# Binder design against a Fretibacterium metal-dependent transcriptional regulator

The target is a metal-dependent transcriptional regulator from Fretibacterium.

Target sequence: MITARIEDYLEELFLLESTGRTVTVTDLAERLKITKGTVTATVQKLVDQGFLNHERYGALHLTDSGRRKGLVVFRRHEGLRAFFHELLGLDREQSSEMACCMEHYIDTITEERLYALLEYFRRARAEREPWVDEAFVALEKPILLPLPLTLSQEGAKGQLIRLTADEPLRKRLMDSGFTSGTSVTLLQVKDGNYTVQVKRRSLDLPLNEAATVWILAS

Starting binder, the first template: GLPAPDLAQFMRLRGPQIDTEEEARNYKDFVLRQLAKSDDPELAPEALAQIERSYRAALARIRREAR

The two are predicted to dock like this:
Amino acid sequence: MITARIEDYLEELFLLESTGRTVTVTDLAERLKITKGTVTATVQKLVDQGFLNHERYGALHLTDSGRRKGLVVFRRHEGLRAFFHELLGLDREQSSEMACCMEHYIDTITEERLYALLEYFRRARAEREPWVDEAFVALEKPILLPLPLTLSQEGAKGQLIRLTADEPLRKRLMDSGFTSGTSVTLLQVKDGNYTVQVKRRSLDLPLNEAATVWILAS
Amino acid sequence: GLPAPDLAQFMRLRGPQIDTEEEARNYKDFVLRQLAKSDDPELAPEALAQIERSYRAALARIRREAR
């Protein structure tokens, strides 16, 4: 079974190996920011799965299978990172963090289309096609989409756009002040309880009720 | 073995991230060693050309930034 954790090891091993130096358990532990003991246990799993060769006293060498997996994970990371940085304009750190979160969950078709879009955009930018500048102007005025309170951050403020609740919950929420255009603030999320301010009132909503309240951030 | 097109792509993706001429040589040497073992020798000439272009681009950038 290949997990996100195993993929992180394989990606890092591949990158370290590609620098031309001998890779050790110490190097890997430092790069992954974990203990040598944890690395040693995981290295044994990688050997058992056919991704690493045994080397005495710390030297680590990927098999061809391990290199292939590491390269694929790296490639998905870079495609996502470049998408966030170059197309969406996120800074380098945020782009890398987002890529790390998502790289294990995209499939081959998504990856291929991501790179096709990146290549098209890069060529258009290099040729100074006018639509590139227009696209970046549009990013400065993004279309905000409504989110349910359960996907909103603590402190989020917005206008009520939609209640997806059925009766009788819908009526109860409207009676509490959740009407179209009303300002709504998510004050606190604790133990599945959503403390929400509406019309200068504070209400506690359980997750199933908060999920029905959609706000457009302001 | 690793596919020849994937090796060319790897070098292209790493090029902008390389900070020294020594690193650039190390990455190129690694990729060339893997290319020699690839399962698709018919694609190796195109991959080699792409690897050389990526290497030269990295060197040019590194030298420009060092001045």
């Amino acid at each position: 079974m290949i997990t996100a954790r195993i993929e992180d090891y394989l990606e890092e091993l591949f990158l370290l190996e590609s620098t031309g130096r001998t890779v050790t358990v110490t190097d890997l532990a430092e790069r992954l920011k974990i203990t040598k003991g944890t690395v040693t246990a995981t290295v044994q799993k990688l050997v058992d799965q056919g991704f690493l060769n045994h080397e005495r006293y710390g030297a680590l060498h990927l098999t061809d299978s391990g290199r292939r997996k590491g390269l694929v994970v790296f490639r998905r990371h870079e495609g996502l990172r470049a998408f966030f940085h170059e197309l969406l304009g996120l800074d380098r750190e945020q782009s890398s963090e987002m890529a790390c979160c998502m790289e294990h969950y995209i499939d081959t078709i998504t990856e291929e289309r991501l790179y096709a879009l990146l290549e098209y955009f890069r060529r258009a930018r290099a040729e100074r096609e006018p639509w590139v500048d227009e696209a970046f102007v549009a990013l400065e005025k993004p279309i905000l989409l409504p989110l349910p309170l359960t996907l909103s951050q603590e402190g989020a403020k917005g206008q009520l756009i939609r209640l997806t609740a059925d009766e009788p919950l819908r009526k109860r929420l409207m009676d509490s002040g959740f009407t179209s255009g009303t300002s709504v603030t998510l004050l606190q999320v604790k133990d599945g309880n959503y403390t929400v301010q509406v019309k200068r009132r504070s209400l506690d909503l359980p997750l199933n009720e908060a999920a029905t309240v959609w706000i457009l951030a302001s | 073995g690793l596919p020849a097109p994937d090796l060319a792509q790897f070098m292209r993706l790493r090029g902008p991230q390389i900070d020294t001429e020594e690193e650039a040589r190390n990455y190129k040497d690694f990729v060339l060693r893997q290319l020699a073992k690839s399962d698709d020798p018919e694609l190796a000439p195109e991959a080699l050309a792409q690897i050389e272009r990526s290497y030269r681009a990295a060197l040019a950038r590194i030298r420009r930034e060092a001045r």

All structures and binding outcomes described here are computed by a model, and none is measured.

## 1. F10W

Binder F10, in helix 1, packs against target F14, L15, S18 and F74. How does F10W fare?

Prediction: The variant ranks far worse, and the model cannot place it reliably on the target. The larger indole probably does not fit the space that holds the phenyl ring. F10 stays.

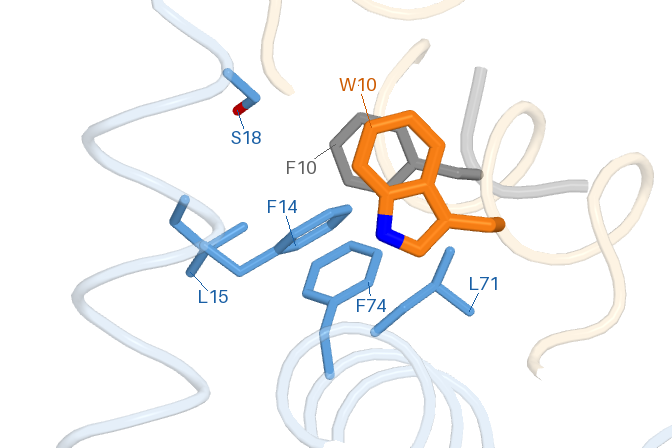
F10W overlaid on the template's pose, with the old side chain gray, the new one orange, and target F14, L15, S18, L71 and F74 blue. Dashes in these pictures mark polar contacts in a single prediction; only those that persist from model to model count as bonds in the text.

## 2. L2Y, P3H and F10M

In the binder's opening loop, L2 touches target R67 and R68, and P3 touches R68. Binder F10 sits against target F14, L15, S18 and F74. What follows from L2Y, P3H and F10M together?

Prediction: This combination comes out far behind, with no dependable binding pose. Losing the ring at position 10 is a plausible cause, but the loop mutations may share the blame.

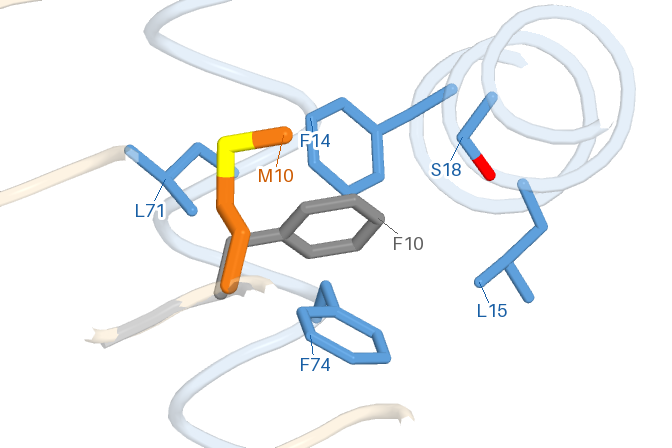
F10M among target F14, L15, S18, L71 and F74.

## 3. R14I

Binder R14, in helix 1, lies against target F74. What does R14I do?

Prediction: It ranks better and becomes the template. I14 keeps the contact with F74, and a compact hydrocarbon side chain probably suits that aromatic surface better than a long, flexible, charged one.

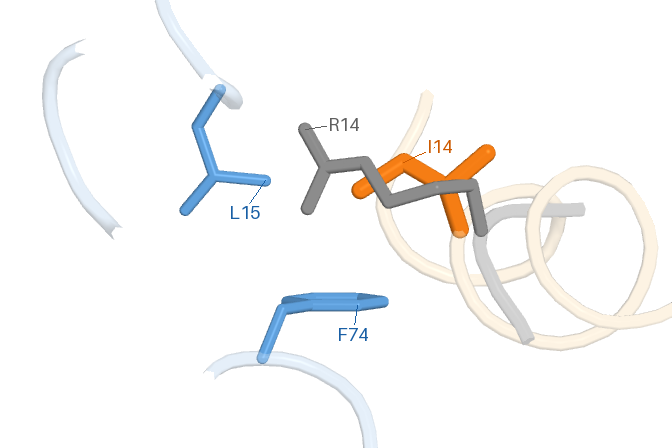
R14I with target L15 and F74.

## 4. G15A, Y27L and Q34F

Binder G15, in helix 1, has no lasting target contact. In helix 2, Y27 rests on target S18 and T19, while Q34 grazes target R67. How does a variant with G15A, Y27L and Q34F compare?

Prediction: It falls far behind the template and has no trustworthy pose. Leucine may lose the tyrosine's packing, or phenylalanine may intrude near R67, but these effects cannot be separated.

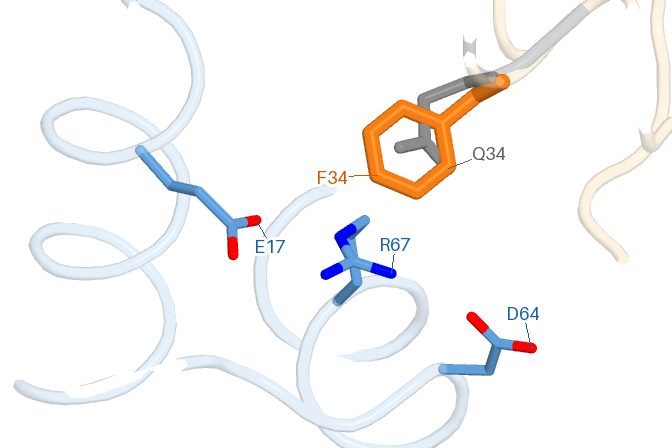
Q34F overlaid on the template's pose, near target E17, D64 and R67.

## 5. F30W

Binder F30, in helix 2, contacts target F14, E17 and S18. What is the effect of F30W?

Prediction: Tryptophan comes out ahead and joins I14 in the template. W30 keeps those contacts, reaches target R67 and hydrogen-bonds to the backbone of E17. Elsewhere, binder L2 gains contact with target L71, and binder F10 loses target L15. This partly polar site probably rewards the indole's broader face and its NH donor.

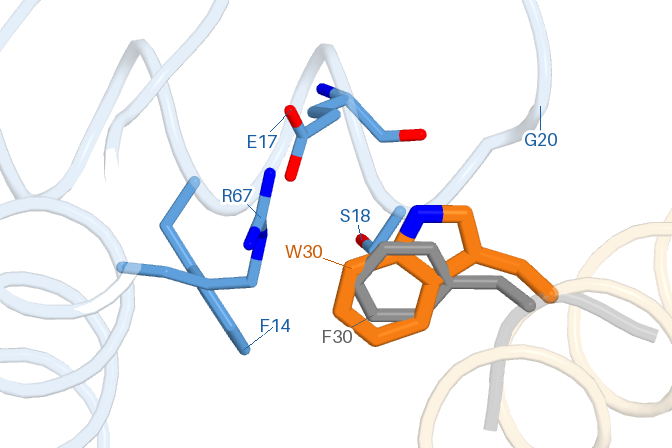
F30W with target F14, E17, S18, G20 and R67.

## 6. L13I, Q17H and W30Y

In binder helix 1, L13 touches target F74, R75 and Y115, and Q17 hydrogen-bonds to target E78. Binder W30 covers target F14, E17, S18 and R67 and bonds to the E17 backbone. Where do L13I, Q17H and W30Y leave the design?

Prediction: The variant ranks worse. I13 trades R75 for E78, while H17 still bonds to E78. Y30 hydrogen-bonds to E17 and R67 but gives up the backbone bond and the packing against R67, and binder L2 loses target L71. Poorer packing may outweigh the new bonds, though no single mutation can be blamed.

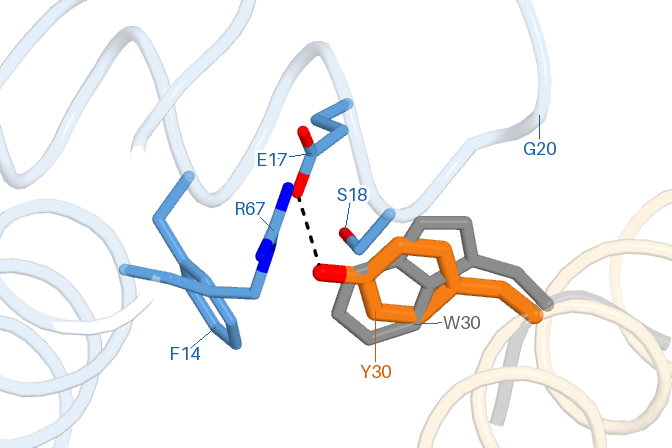
W30Y with target F14, E17, S18, G20 and R67.

## 7. I14L, Y27E and Q34V

Binder I14 touches target F74, binder Y27 lies on target S18 and T19, and binder Q34 just reaches target R67. What happens with I14L, Y27E and Q34V?

Prediction: The result ranks far worse, without a reliable pose. Glutamate may be unwelcome near target E17, and valine is a poor helix former, but either explanation is tentative.

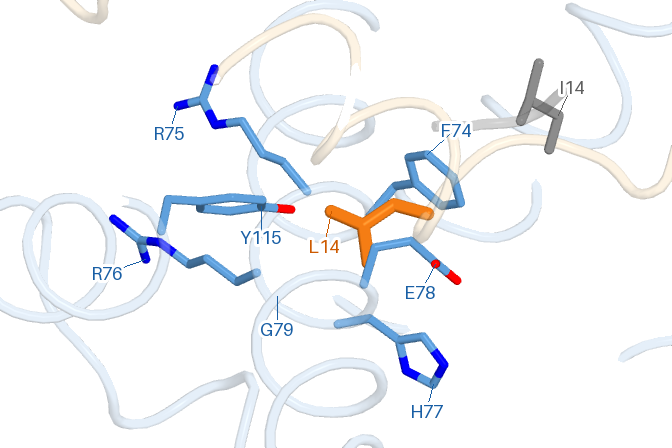
I14L overlaid on the template's pose, with target residues including F74, R75, E78 and Y115.

## 8. Q9Y

Binder Q9, in helix 1, leans on target R75. How does Q9Y rank?

Prediction: It comes out behind. Y9 keeps R75 and adds target Y115, and binder R12 forms a salt bridge with target E119, but binder L2 loses target L71. The binder may shift to accommodate the ring, at a cost the added contacts do not repay.

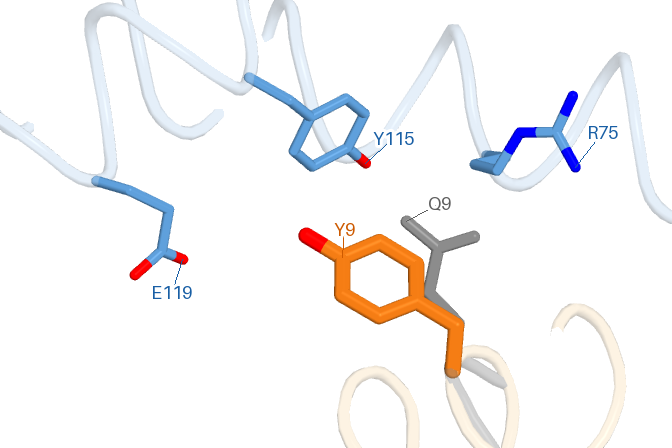
Q9Y with target R75, Y115 and E119.

## 9. Q50R

Binder Q50, in helix 3, makes no regular contact with the target. Does Q50R matter?

Prediction: The variant ranks far worse, and its placement on the target becomes uncertain. The contacts do not explain this result.

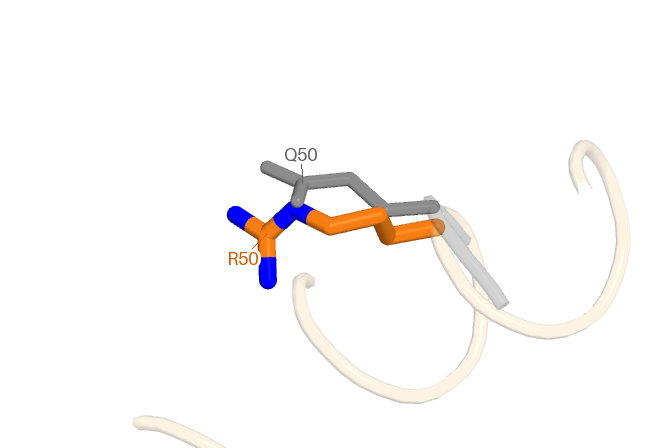
Q50R overlaid on the template's pose, with no target residue close enough to draw.

## 10. P3L, Y27R and K37Q

Binder P3 touches target R68, and binder Y27 rests on target S18 and T19. Binder K37, in helix 2, holds a positive charge near target R67. What do P3L, Y27R and K37Q bring?

Prediction: Together they come out ahead, and all three enter the template. R27 hydrogen-bonds to target S18 and the backbone of target L15 while still touching T19. Neither L3 nor Q37 keeps a steady target contact. The new bonds and the relief of charge repulsion could both help, but neither is tested alone.

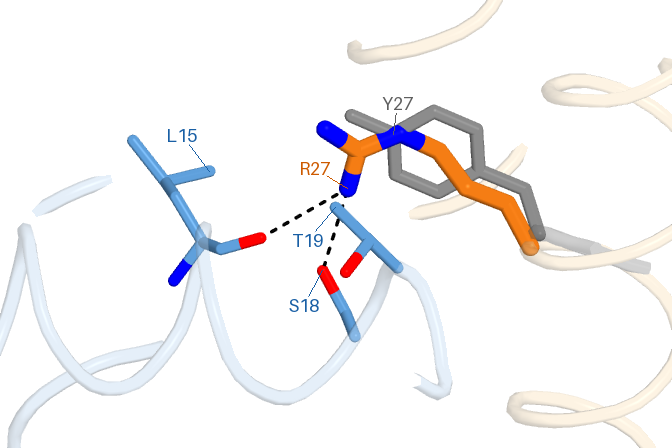
Y27R with target L15, S18 and T19.

## 11. Q17I

Binder Q17 hydrogen-bonds to target E78. How does the design respond to Q17I?

Prediction: Isoleucine ranks worse than glutamine. I17 only brushes E78, and its side chain cannot donate a hydrogen bond to the carboxylate, which is the likely cost.

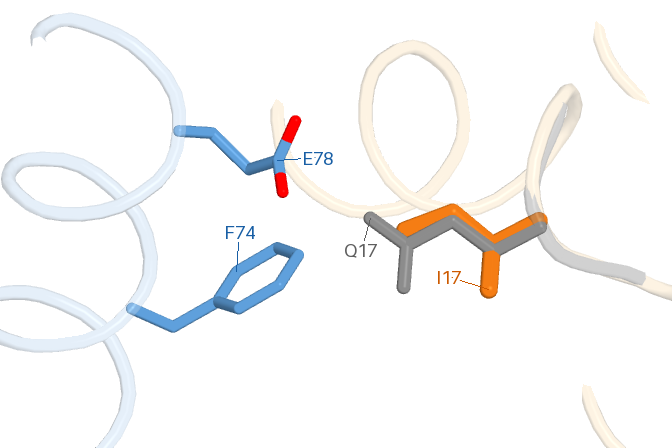
Q17I with target F74 and E78.

## 12. Q9E, F10H and W30H

Binder Q9 touches target R75, and binder F10 now contacts target F14, S18, L71 and F74. Binder W30 spans target F14, E17, S18 and R67. What comes of Q9E, F10H and W30H?

Prediction: The variant lands far behind, and the model settles on no convincing pose. Smaller, more polar histidines probably fill the two aromatic sites poorly, although Q9E may also contribute.

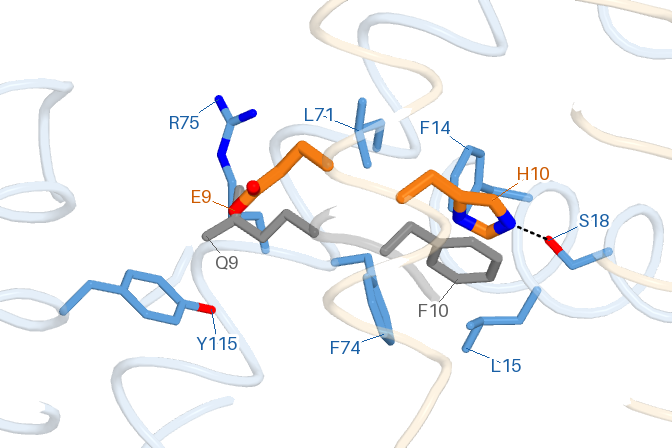
F10H and Q9E with target F14, L15, S18, L71, F74, R75 and Y115.

## 13. P5S, A24L and S38A

Binder P5 in helix 1, A24 in helix 2 and S38 in a loop all lack consistent target contacts. How do P5S, A24L and S38A affect the ranking?

Prediction: The variant is about level, and the template is kept. The new side chains also stay off the target, which probably explains the tie. Binder R27 moves its backbone hydrogen bond from target L15 to S18, and binder F10 loses target L71.

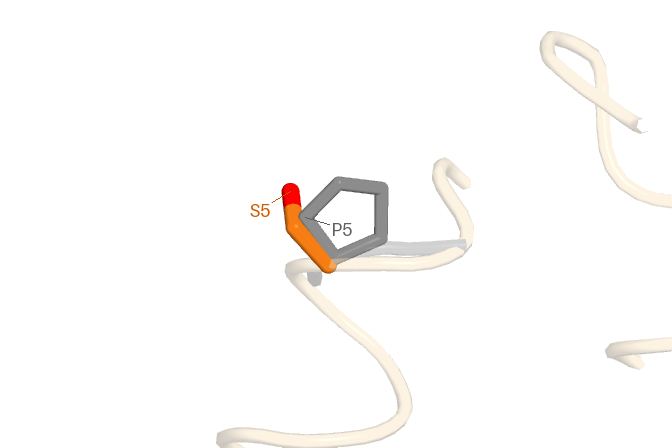
P5S, with no target residue near enough to be shown.

## 14. N26Y

Binder N26, in helix 2, makes only glancing contact with target S18 and T19. What does N26Y change?

Prediction: It ranks worse. Y26 still just skims S18 and T19, so the ring adds bulk without real packing. The contacts give no clear reason for the drop.

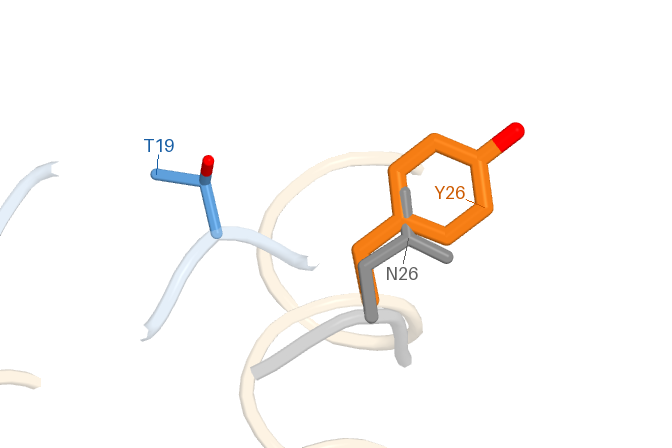
N26Y beside target T19.

## 15. W30N

Binder W30 lies across target F14, E17, S18 and R67 and hydrogen-bonds to the E17 backbone. How does W30N compare?

Prediction: Asparagine comes out far behind, with no well-defined pose. It can donate a hydrogen bond but lacks a broad ring, which suggests that position 30 depends on packing surface.

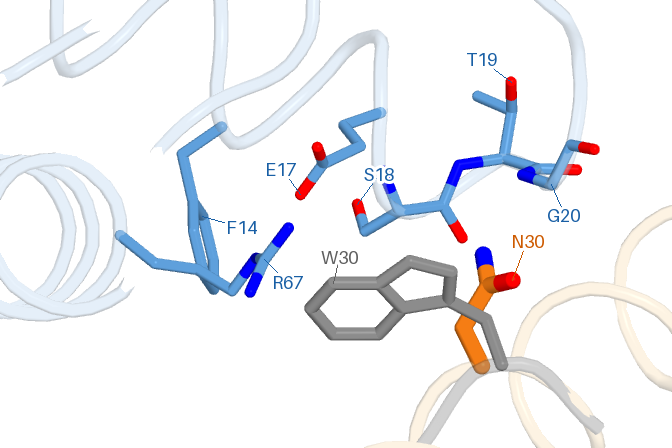
W30N overlaid on the template's pose, with target residues including F14, E17, S18 and R67.

## 16. N26R

Binder N26 lightly touches target S18 and T19. Where does N26R rank?

Prediction: The ranking is essentially unchanged, so N26 stays. R26 lies near the like charge of target R21 and appears to gain no useful contact. Its flexibility may limit the repulsion.

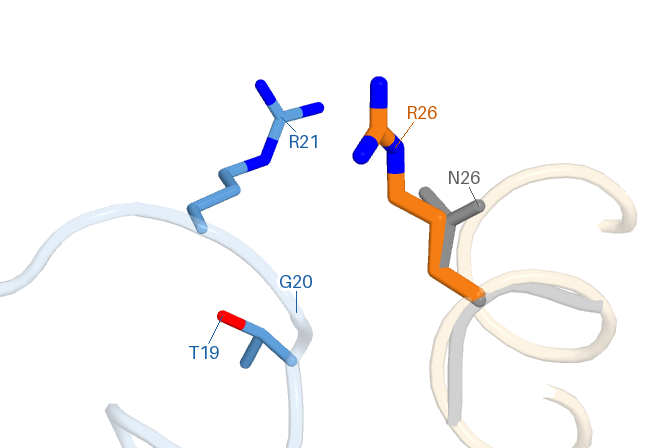
N26R with target T19, G20 and R21.

## 17. F10I

Binder F10 nestles among target F14, S18, L71 and F74. What is the outcome of F10I?

Prediction: The variant ranks far worse. I10 keeps F14 and L71 but loses S18 and F74. Hydrophobicity alone seems insufficient, since the short, branched side chain lacks the reach and flat face of phenylalanine.

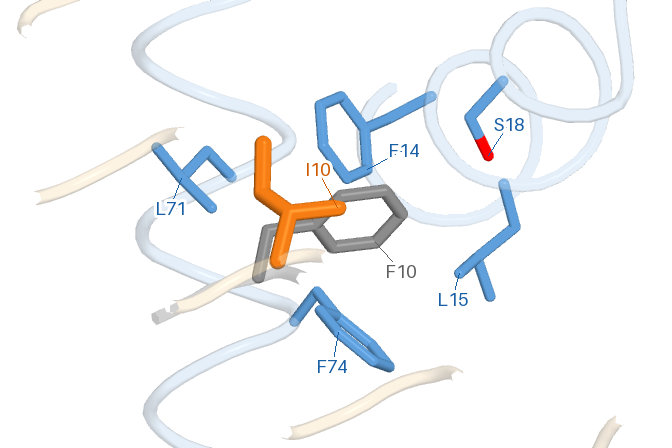
F10I among target F14, L15, S18, L71 and F74.

## What the target wants from a binder

The best design carries P3L, R14I, Y27R, F30W and K37Q. It ranks far better than the starting binder, and its interface is predicted with confidence.

Final sequence: GLLAPDLAQFMRLIGPQIDTEEEARNRKDWVLRQLAQSDDPELAPEALAQIERSYRAALARIRREAR

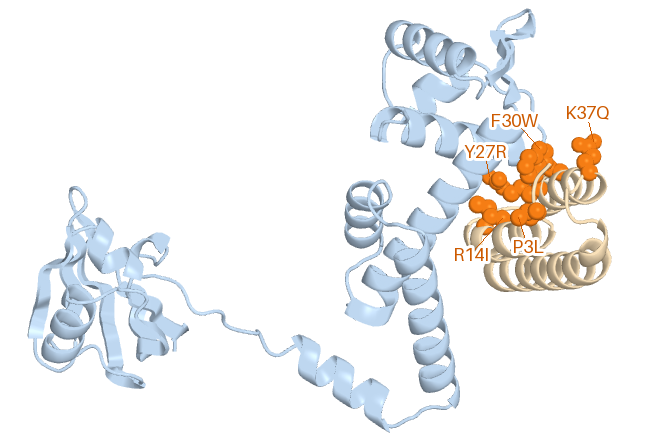
The final complex, with the target pale blue, the binder pale orange, and side chains that differ from the start as orange spheres.

The predictions favor two aromatic anchors on the binder. Position 10 calls for phenylalanine against target F14, S18, L71 and F74, where both tryptophan and isoleucine fall far behind. Position 30 does best with tryptophan, which covers target F14, E17, S18 and R67 and bonds to the E17 backbone.

Around these anchors, the predictions favor isoleucine at binder position 14 against target F74 and a hydrogen-bond donor at 17 for target E78. Binder R27, bonding to target L15 and S18, and a neutral Q37 are favored as part of a group with L3. The modelled interface also retains binder L2 against target R67, R68 and L71, binder D6 in a salt bridge with target R75, and binder L13 against target F74, R75, E78 and Y115.

The predictions argue against small or strongly polar replacements for the anchors, isoleucine at 17, and tyrosine at 9 or 26. They also disfavor Q50R, so a position away from the interface cannot be assumed free to change.